The target was a MerR family transcriptional regulator from a Hyphomicrobiaceae bacterium.

Target sequence: MADASADKNEVEVLEGARECTLEELCVACQVEADWVAELVEHGALEPVGGSRVEWRFRSLTFTSVAKAKRLQRDLGLNVPGIALALDLLEQIDALQIRLKTYENNVRIRRLPL

Starting minibinder sequence: QRRSEERRRRRRRFLSRIVDEIIRLAARAPAGIQDFREAIRSVIRKFLSIIDPDDPAYRELRRLLRAL

Folding the sequences together gives this model.
Amino acid sequence: MADASADKNEVEVLEGARECTLEELCVACQVEADWVAELVEHGALEPVGGSRVEWRFRSLTFTSVAKAKRLQRDLGLNVPGIALALDLLEQIDALQIRLKTYENNVRIRRLPL
Amino acid sequence: QRRSEERRRRRRRFLSRIVDEIIRLAARAPAGIQDFREAIRSVIRKFLSIIDPDDPAYRELRRLLRAL
């Protein structure tokens, strides 16, 4: 399925090879299942599937879990605070990307090429 | 010293970095692009809803919101 398209399209490659179960995520990231479930409950993680047994997490989830662990370790945030902080950091990143894109378009127009 | 004091210092540093980043976005935001400025206002309002009003970051963000 995703393996057949691994040599060309990055988006297509992500689906089959990069999903993991809740148990696999917890082992890989060294976190507790109930803590991950709280993050899902608060919208910080968005797996596919309707229940913990059915959940499938994409590989990008590992980055989000690493950020959540750091927020808890360094700031002492509880799960609701972590979820909000992650959401706001994503919004800041999105605004920075929009600004950079705008600035590049203006800068390119000024170049005498 | 106390663990709560160190946690408070880390929290203050985190919020200060966020405020600085928002200030940089606002200073560079093009004046004529209203949806970009409104997006910054939305982020500020959300932070204000979770920040202790006594935190210096709260006052800084409120000041920035009024200036936008």

All structures were computer models, and all effects on binding were predicted from them rather than measured.

## Mutant 1: Leu25Phe

The starting design served as the first incumbent, the design to beat. Its Leu25, on helix 1, rested against the target's Leu95 and Gln96 and was changed to phenylalanine. Predicted binding strength was far lower than for the incumbent. The mutant could not be placed reliably on the target, so its contacts were unknown. A rigid aromatic ring may have been too bulky for a spot that accommodated leucine.

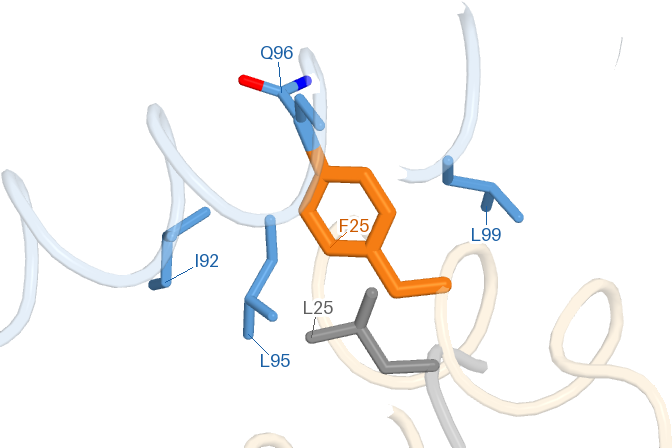
Leu25Phe with target Ile92, Leu95, Gln96 and Leu99, showing the old side chain in gray, the new one in orange and target residues in blue. These views use one predicted model apiece and draw its polar contacts as dashes; only those that persist from model to model count as bonds in the text.

## Mutant 2: Phe36Asp

Aspartate replaced Phe36 on binder helix 2, where the ring had lain against target Leu95, Arg98 and Leu99. In terms of predicted binding, this made the binder inferior to the incumbent. No dependable bound arrangement emerged. Although an acid could in principle pair with Arg98, aspartate was probably too short to do so while covering the neighboring leucines well.

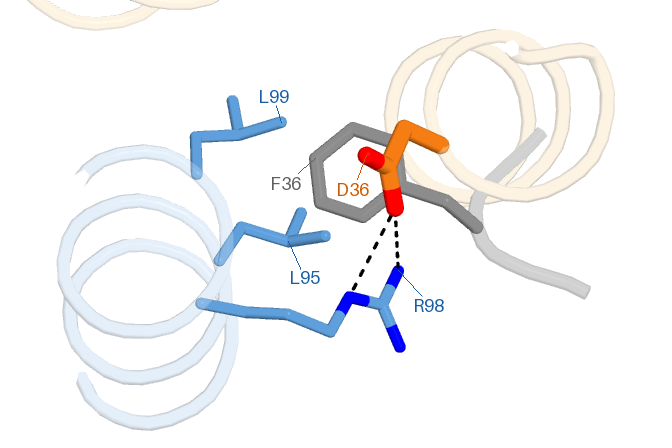
Phe36Asp beside target Leu95, Arg98 and Leu99.

## Mutant 3: Leu25Trp

Binder Leu25, still in contact with target Leu95 and Gln96, was next changed to tryptophan. Relative to the incumbent, the mutant was predicted to be a much poorer binder. Its position on the target was again uncertain. Taken with the phenylalanine result, this suggested that hydrophobicity alone was insufficient here and that the side chain also had to fit a limited space.

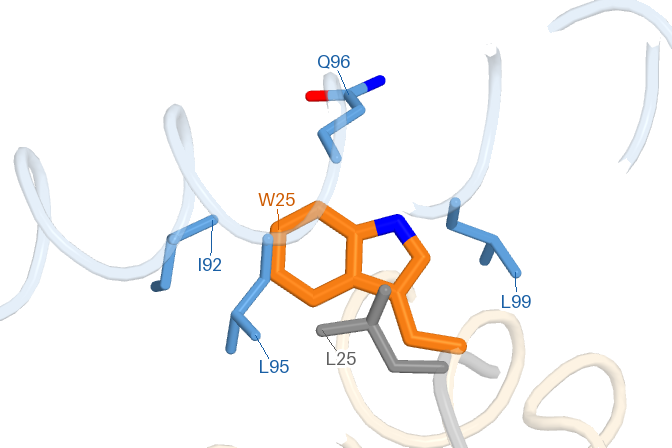
Leu25Trp among target Ile92, Leu95, Gln96 and Leu99.

## Mutant 4: Arg28Ile

Arg28, on binder helix 1, leaned on target Leu99 and formed a salt bridge with target Glu103. With isoleucine in its place, binding was expected to be far poorer. The modelled complex was too uncertain to read for contacts. Arginine offers both a long nonpolar stem and a charged tip, and the shorter, neutral isoleucine presumably lacked the reach and charge this site favored.

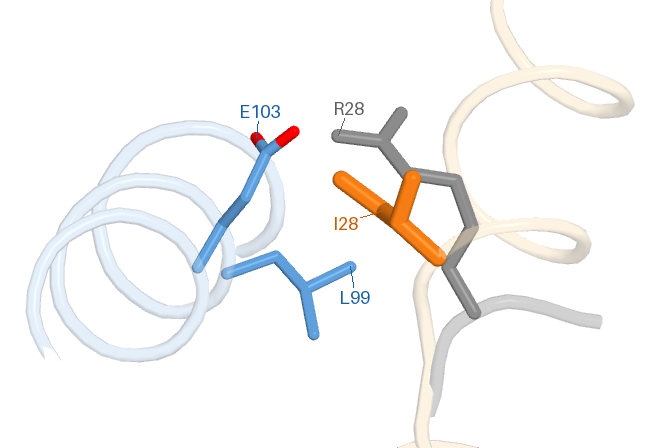
Arg28Ile near target Leu99 and Glu103.

## Mutant 5: Ala39Gln

Glutamine was substituted for Ala39, a small residue on binder helix 2 that touched target Leu95. Predicted binding went up, and this mutant became the incumbent.

Gln39 kept the Leu95 contact and added a hydrogen bond to target Arg98, so the likely benefit was a side chain long enough to pass the leucine and reach a polar partner. Shifts elsewhere may also have contributed. Binder Leu15, Ile22 and Pro30 picked up target Leu75, Ile92 and Leu99, respectively, while binder Ile18 let go of Ile92.

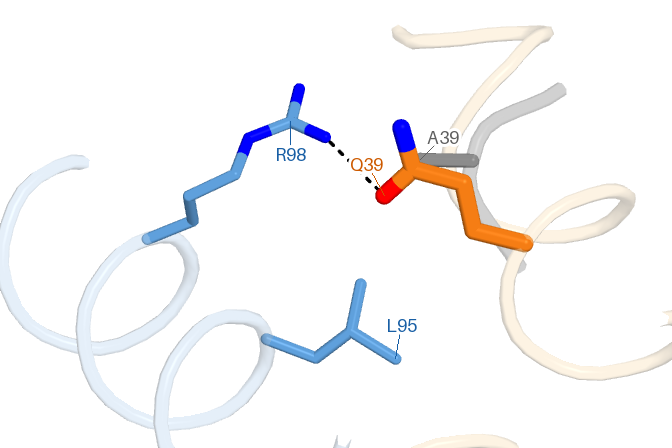
Ala39Gln with target Leu95 and Arg98.

## Mutant 6: Lys46Gln

Farther along binder helix 2, Lys46 lay against target Leu88 and was changed to glutamine. Computed binding strength was higher than for the incumbent, so Gln46 was carried forward alongside Gln39. The new residue touched the same leucine, and the contacts did not explain the gain. Possibly a neutral amide was easier to hold beside a nonpolar surface than a positive charge.

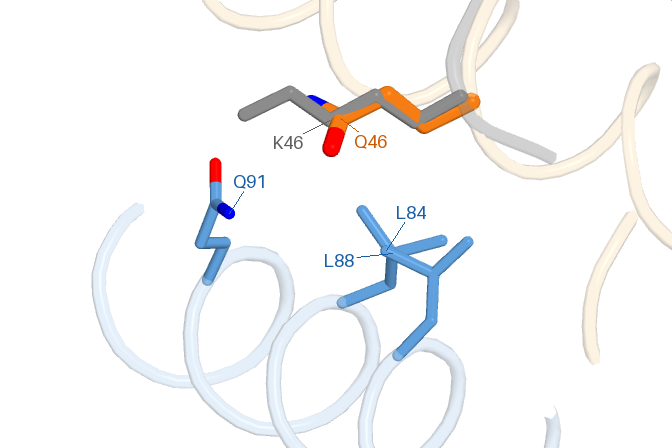
Lys46Gln alongside target Leu84, Leu88 and Gln91.

## Mutant 7: Ile22Pro

Proline replaced Ile22, which sat within binder helix 1 and contacted target Ile92. The substitution left the binder far inferior to the incumbent in predicted binding. No trustworthy placement was found. Proline lacks the backbone hydrogen needed for helical hydrogen bonding, so it probably distorted the helix as well as removing a hydrophobic contact.

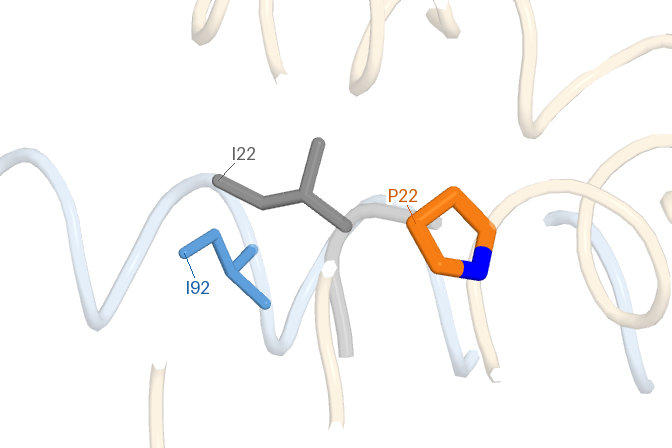
Ile22Pro near target Ile92, with the mutant superimposed on the earlier design's pose.

## Mutant 8: Phe14Tyr and Ile18Tyr

Two residues of binder helix 1 became tyrosine together. Phe14 had nestled against target Leu71, Asp74 and Leu75, and Ile18 against target Leu89. Compared with the incumbent, the result was modelled as a much poorer binder. How it would sit on the target was unresolved. Burying hydroxyl groups among leucines may have been costly, or the ring at position 18 may have been too large, but the two effects could not be separated.

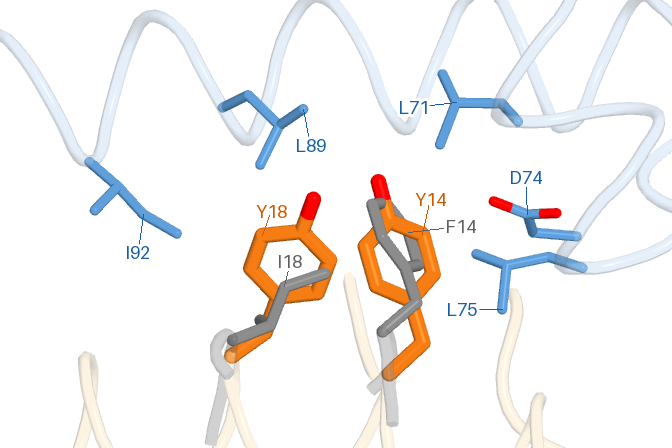
Phe14Tyr and Ile18Tyr with target Leu71, Asp74, Leu75, Leu89 and Ile92.

## Mutant 9: Pro30Trp

Pro30, in the loop between binder helices 1 and 2, touched target Leu99 and Tyr102. With tryptophan substituted, binding was expected to be far poorer. The model offered no reliable view of the new contacts. Proline restricts backbone motion and may have helped shape this turn, and the large indole ring may also have found too little room.

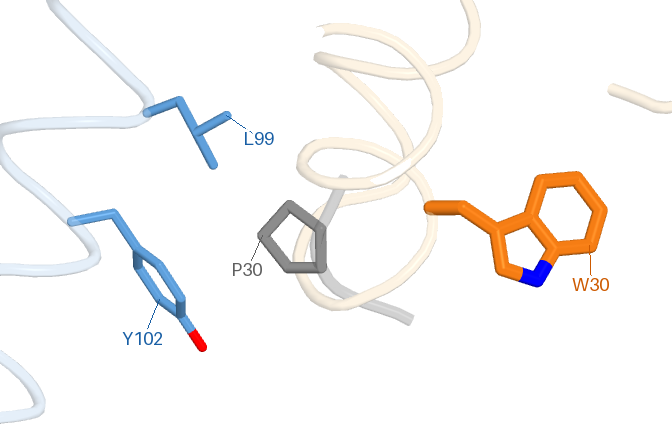
Pro30Trp beside target Leu99 and Tyr102, with the mutant overlaid on the earlier design's pose.

## Mutant 10: Gln39Ala and Gln46Arg

Binder Gln39, which touched target Leu95 and hydrogen-bonded to target Arg98, was returned to alanine. Binder Gln46, next to target Leu88, became arginine. Predicted binding went down sharply, and the incumbent kept both glutamines.

Ala39 retained only the Leu95 contact, while Arg46 stayed on Leu88 and added a salt bridge to target Asp87. A new salt bridge was thus no guarantee of improvement. The mutant gave up a hydrogen bond and restored a positive charge at position 46, plausibly undoing both earlier gains, though each substitution's share was unknown.

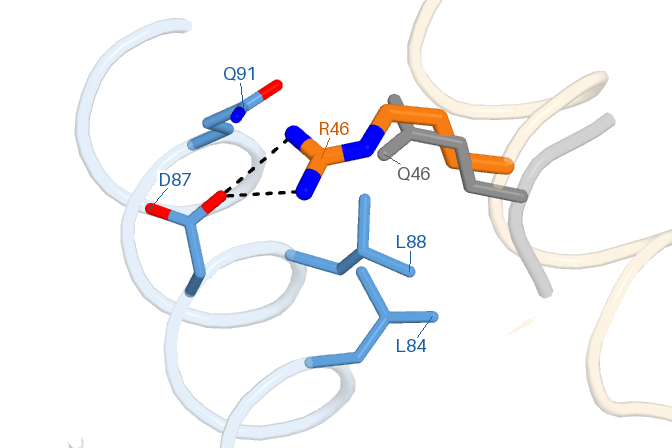
Gln46Arg with target Leu84, Asp87, Leu88 and Gln91.

## Mutant 11: Arg12Glu and Phe36Glu

Glutamate replaced both Arg12, a binder helix 1 residue with no lasting target contact, and binder Phe36, which covered target Leu95, Arg98 and Leu99. Predicted binding strength was higher than for the incumbent, and both substitutions were carried forward.

Glu12 also lacked a steady partner on the target. Glu36 kept both leucine contacts and made a salt bridge with Arg98. Being one methylene longer than aspartate, it may have combined packing and charge pairing more comfortably, although a contribution from Glu12 could not be excluded. Elsewhere, binder Leu25 reached target Ile92, binder Arg28 hydrogen-bonded to target Gln96, and binder Ala29 met target Leu99. Binder Arg10 stopped packing against target Arg73, and binder Pro30 left target Leu99 and Tyr102.

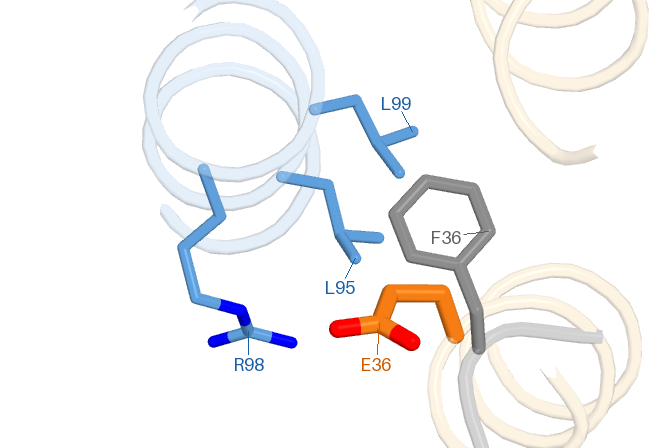
Phe36Glu beside target Leu95, Arg98 and Leu99.

## Mutant 12: Ile33Leu and Leu64Ile

Ile33, a binder loop residue resting on target Tyr102, became leucine. Leu64, on binder helix 3 and without a persistent target contact, became isoleucine. In predicted binding the mutant was on par with the incumbent, which was retained. Leu33 still met Tyr102, Ile64 remained unengaged, and binder Arg28 gained packing against target Glu103. Both swaps preserved size and hydrophobicity, which probably explained why so little changed.

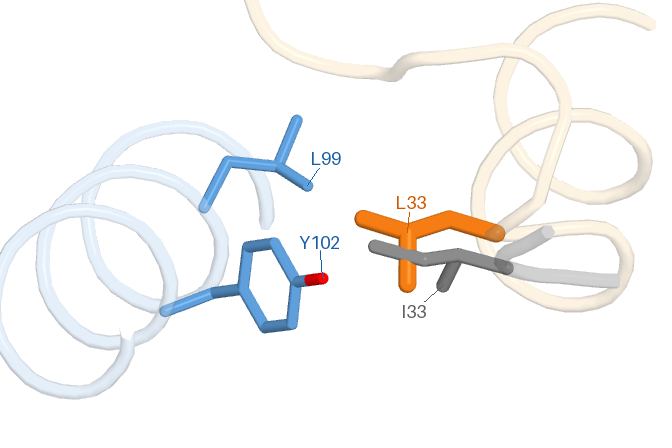
Ile33Leu near target Leu99 and Tyr102.

## Mutant 13: Glu21Tyr and Glu36Asp

Glu21, on binder helix 1, hydrogen-bonded to target Gln96 and was changed to tyrosine. Binder Glu36, which engaged target Leu95, Arg98 and Leu99, was shortened to aspartate. Relative to the incumbent, this was predicted to be a far poorer binder.

Tyr21 lay against target Ile92 and Gln96 and hydrogen-bonded to target Asp93 instead. Asp36 kept the leucine contacts and the salt bridge, so the contacts alone did not explain so large a drop. Lost hydrogen bonding to Gln96 may have mattered, as may the shorter reach of aspartate, which had also fared poorly in mutant 2.

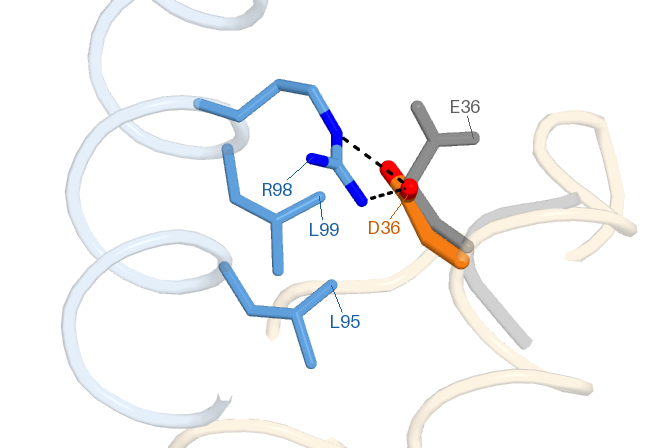
Glu36Asp with target Leu95, Arg98 and Leu99.

## Mutant 14: Phe47Leu

Phe47, on binder helix 2, spanned target Leu88, Leu89 and Ile92. With leucine there, binding was expected to be poorer, and the incumbent stood.

Leu47 only grazed Leu88, suggesting that the larger ring was needed to cover this hydrophobic patch. Contacts along helix 1 shifted too. Binder Arg7 met target Leu75, binder Arg11 hydrogen-bonded to that leucine's backbone, and binder Phe14 reached target Ala85. Binder Arg10 moved away from the like charge of target Arg73, while binder Leu15 and Ile22 lost target Leu75 and Ile92, respectively.

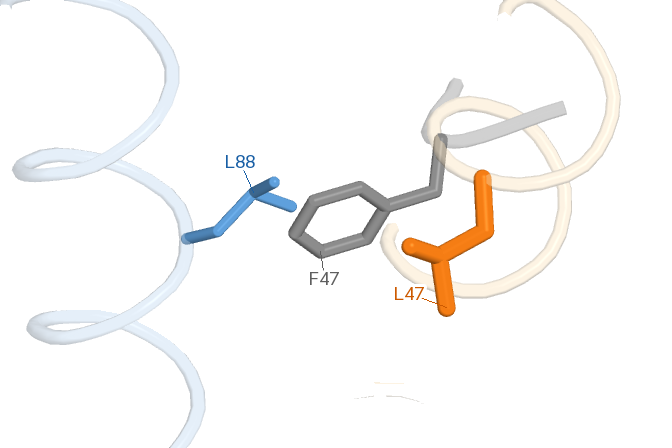
Phe47Leu near target Leu88, with the previous binder superimposed on the new pose.

## Mutant 15: Ile33Leu

Binder Ile33, the loop residue against target Tyr102, was changed to leucine on its own. Predicted binding stayed about where it was, and the substitution was not kept. Leu33 preserved the Tyr102 contact, as in mutant 12, so the tyrosine seemed to accept either branching pattern.

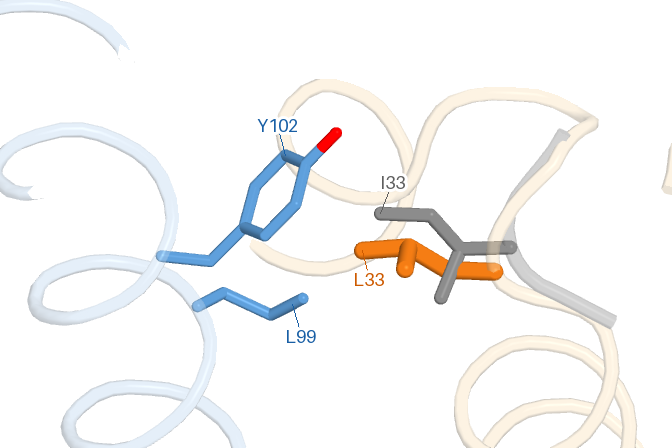
Ile33Leu with target Leu99 and Tyr102.

## Mutant 16: Ile22Val

Valine replaced Ile22, which touched target Ile92 from binder helix 1. Computed binding strength was lower than for the incumbent. Val22 scarcely reached Ile92. Valine has the same branching as isoleucine but one carbon fewer, and that carbon probably closed the gap to the target.

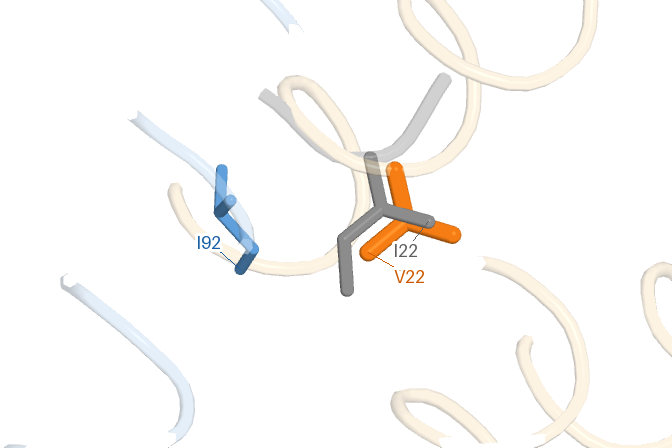
Ile22Val next to target Ile92.

## What the target wanted from a binder

The best design overall was mutant 11, carrying Arg12Glu, Phe36Glu, Ala39Gln and Lys46Gln. It was predicted to bind far better than the starting design, and its interface was modelled with confidence.

Final sequence: QRRSEERRRRRERFLSRIVDEIIRLAARAPAGIQDEREQIRSVIRQFLSIIDPDDPAYRELRRLLRAL

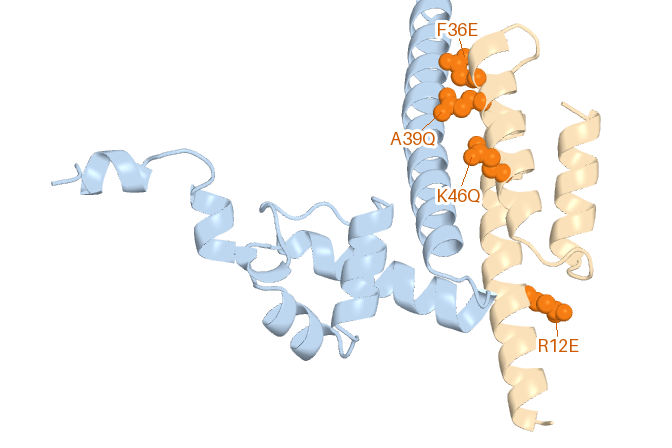
The whole final complex, with the target in pale blue, the binder in pale orange and side chains that differ from the start as orange spheres.

The predictions favored closely fitted hydrophobic side chains against the target's leucine-rich helical surface. On the binder, that meant isoleucine at position 22, leucine at 25 and phenylalanine at 47, all converging on target Ile92. Binder Phe14 and Ile18 extended the nonpolar face, and either isoleucine or leucine at position 33 suited target Tyr102.

Around this core, the predictions favored long polar side chains. Binder Arg28 paired with target Glu103, and binder Glu36 with target Arg98, each also lying against leucine. Binder Gln39 hydrogen-bonded to target Gln91 and Arg98, and binder Glu21 to target Gln96. At binder position 46, neutral glutamine was preferred to lysine.

The binder changes they disfavored were aromatic rings at 25, smaller side chains at 22 or 47, proline at 22, isoleucine at 28, tryptophan at 30 and aspartate at 36. Tyrosines at 14, 18 and 21 and arginine at 46 also looked worth avoiding, with less certainty because each appeared only alongside another substitution.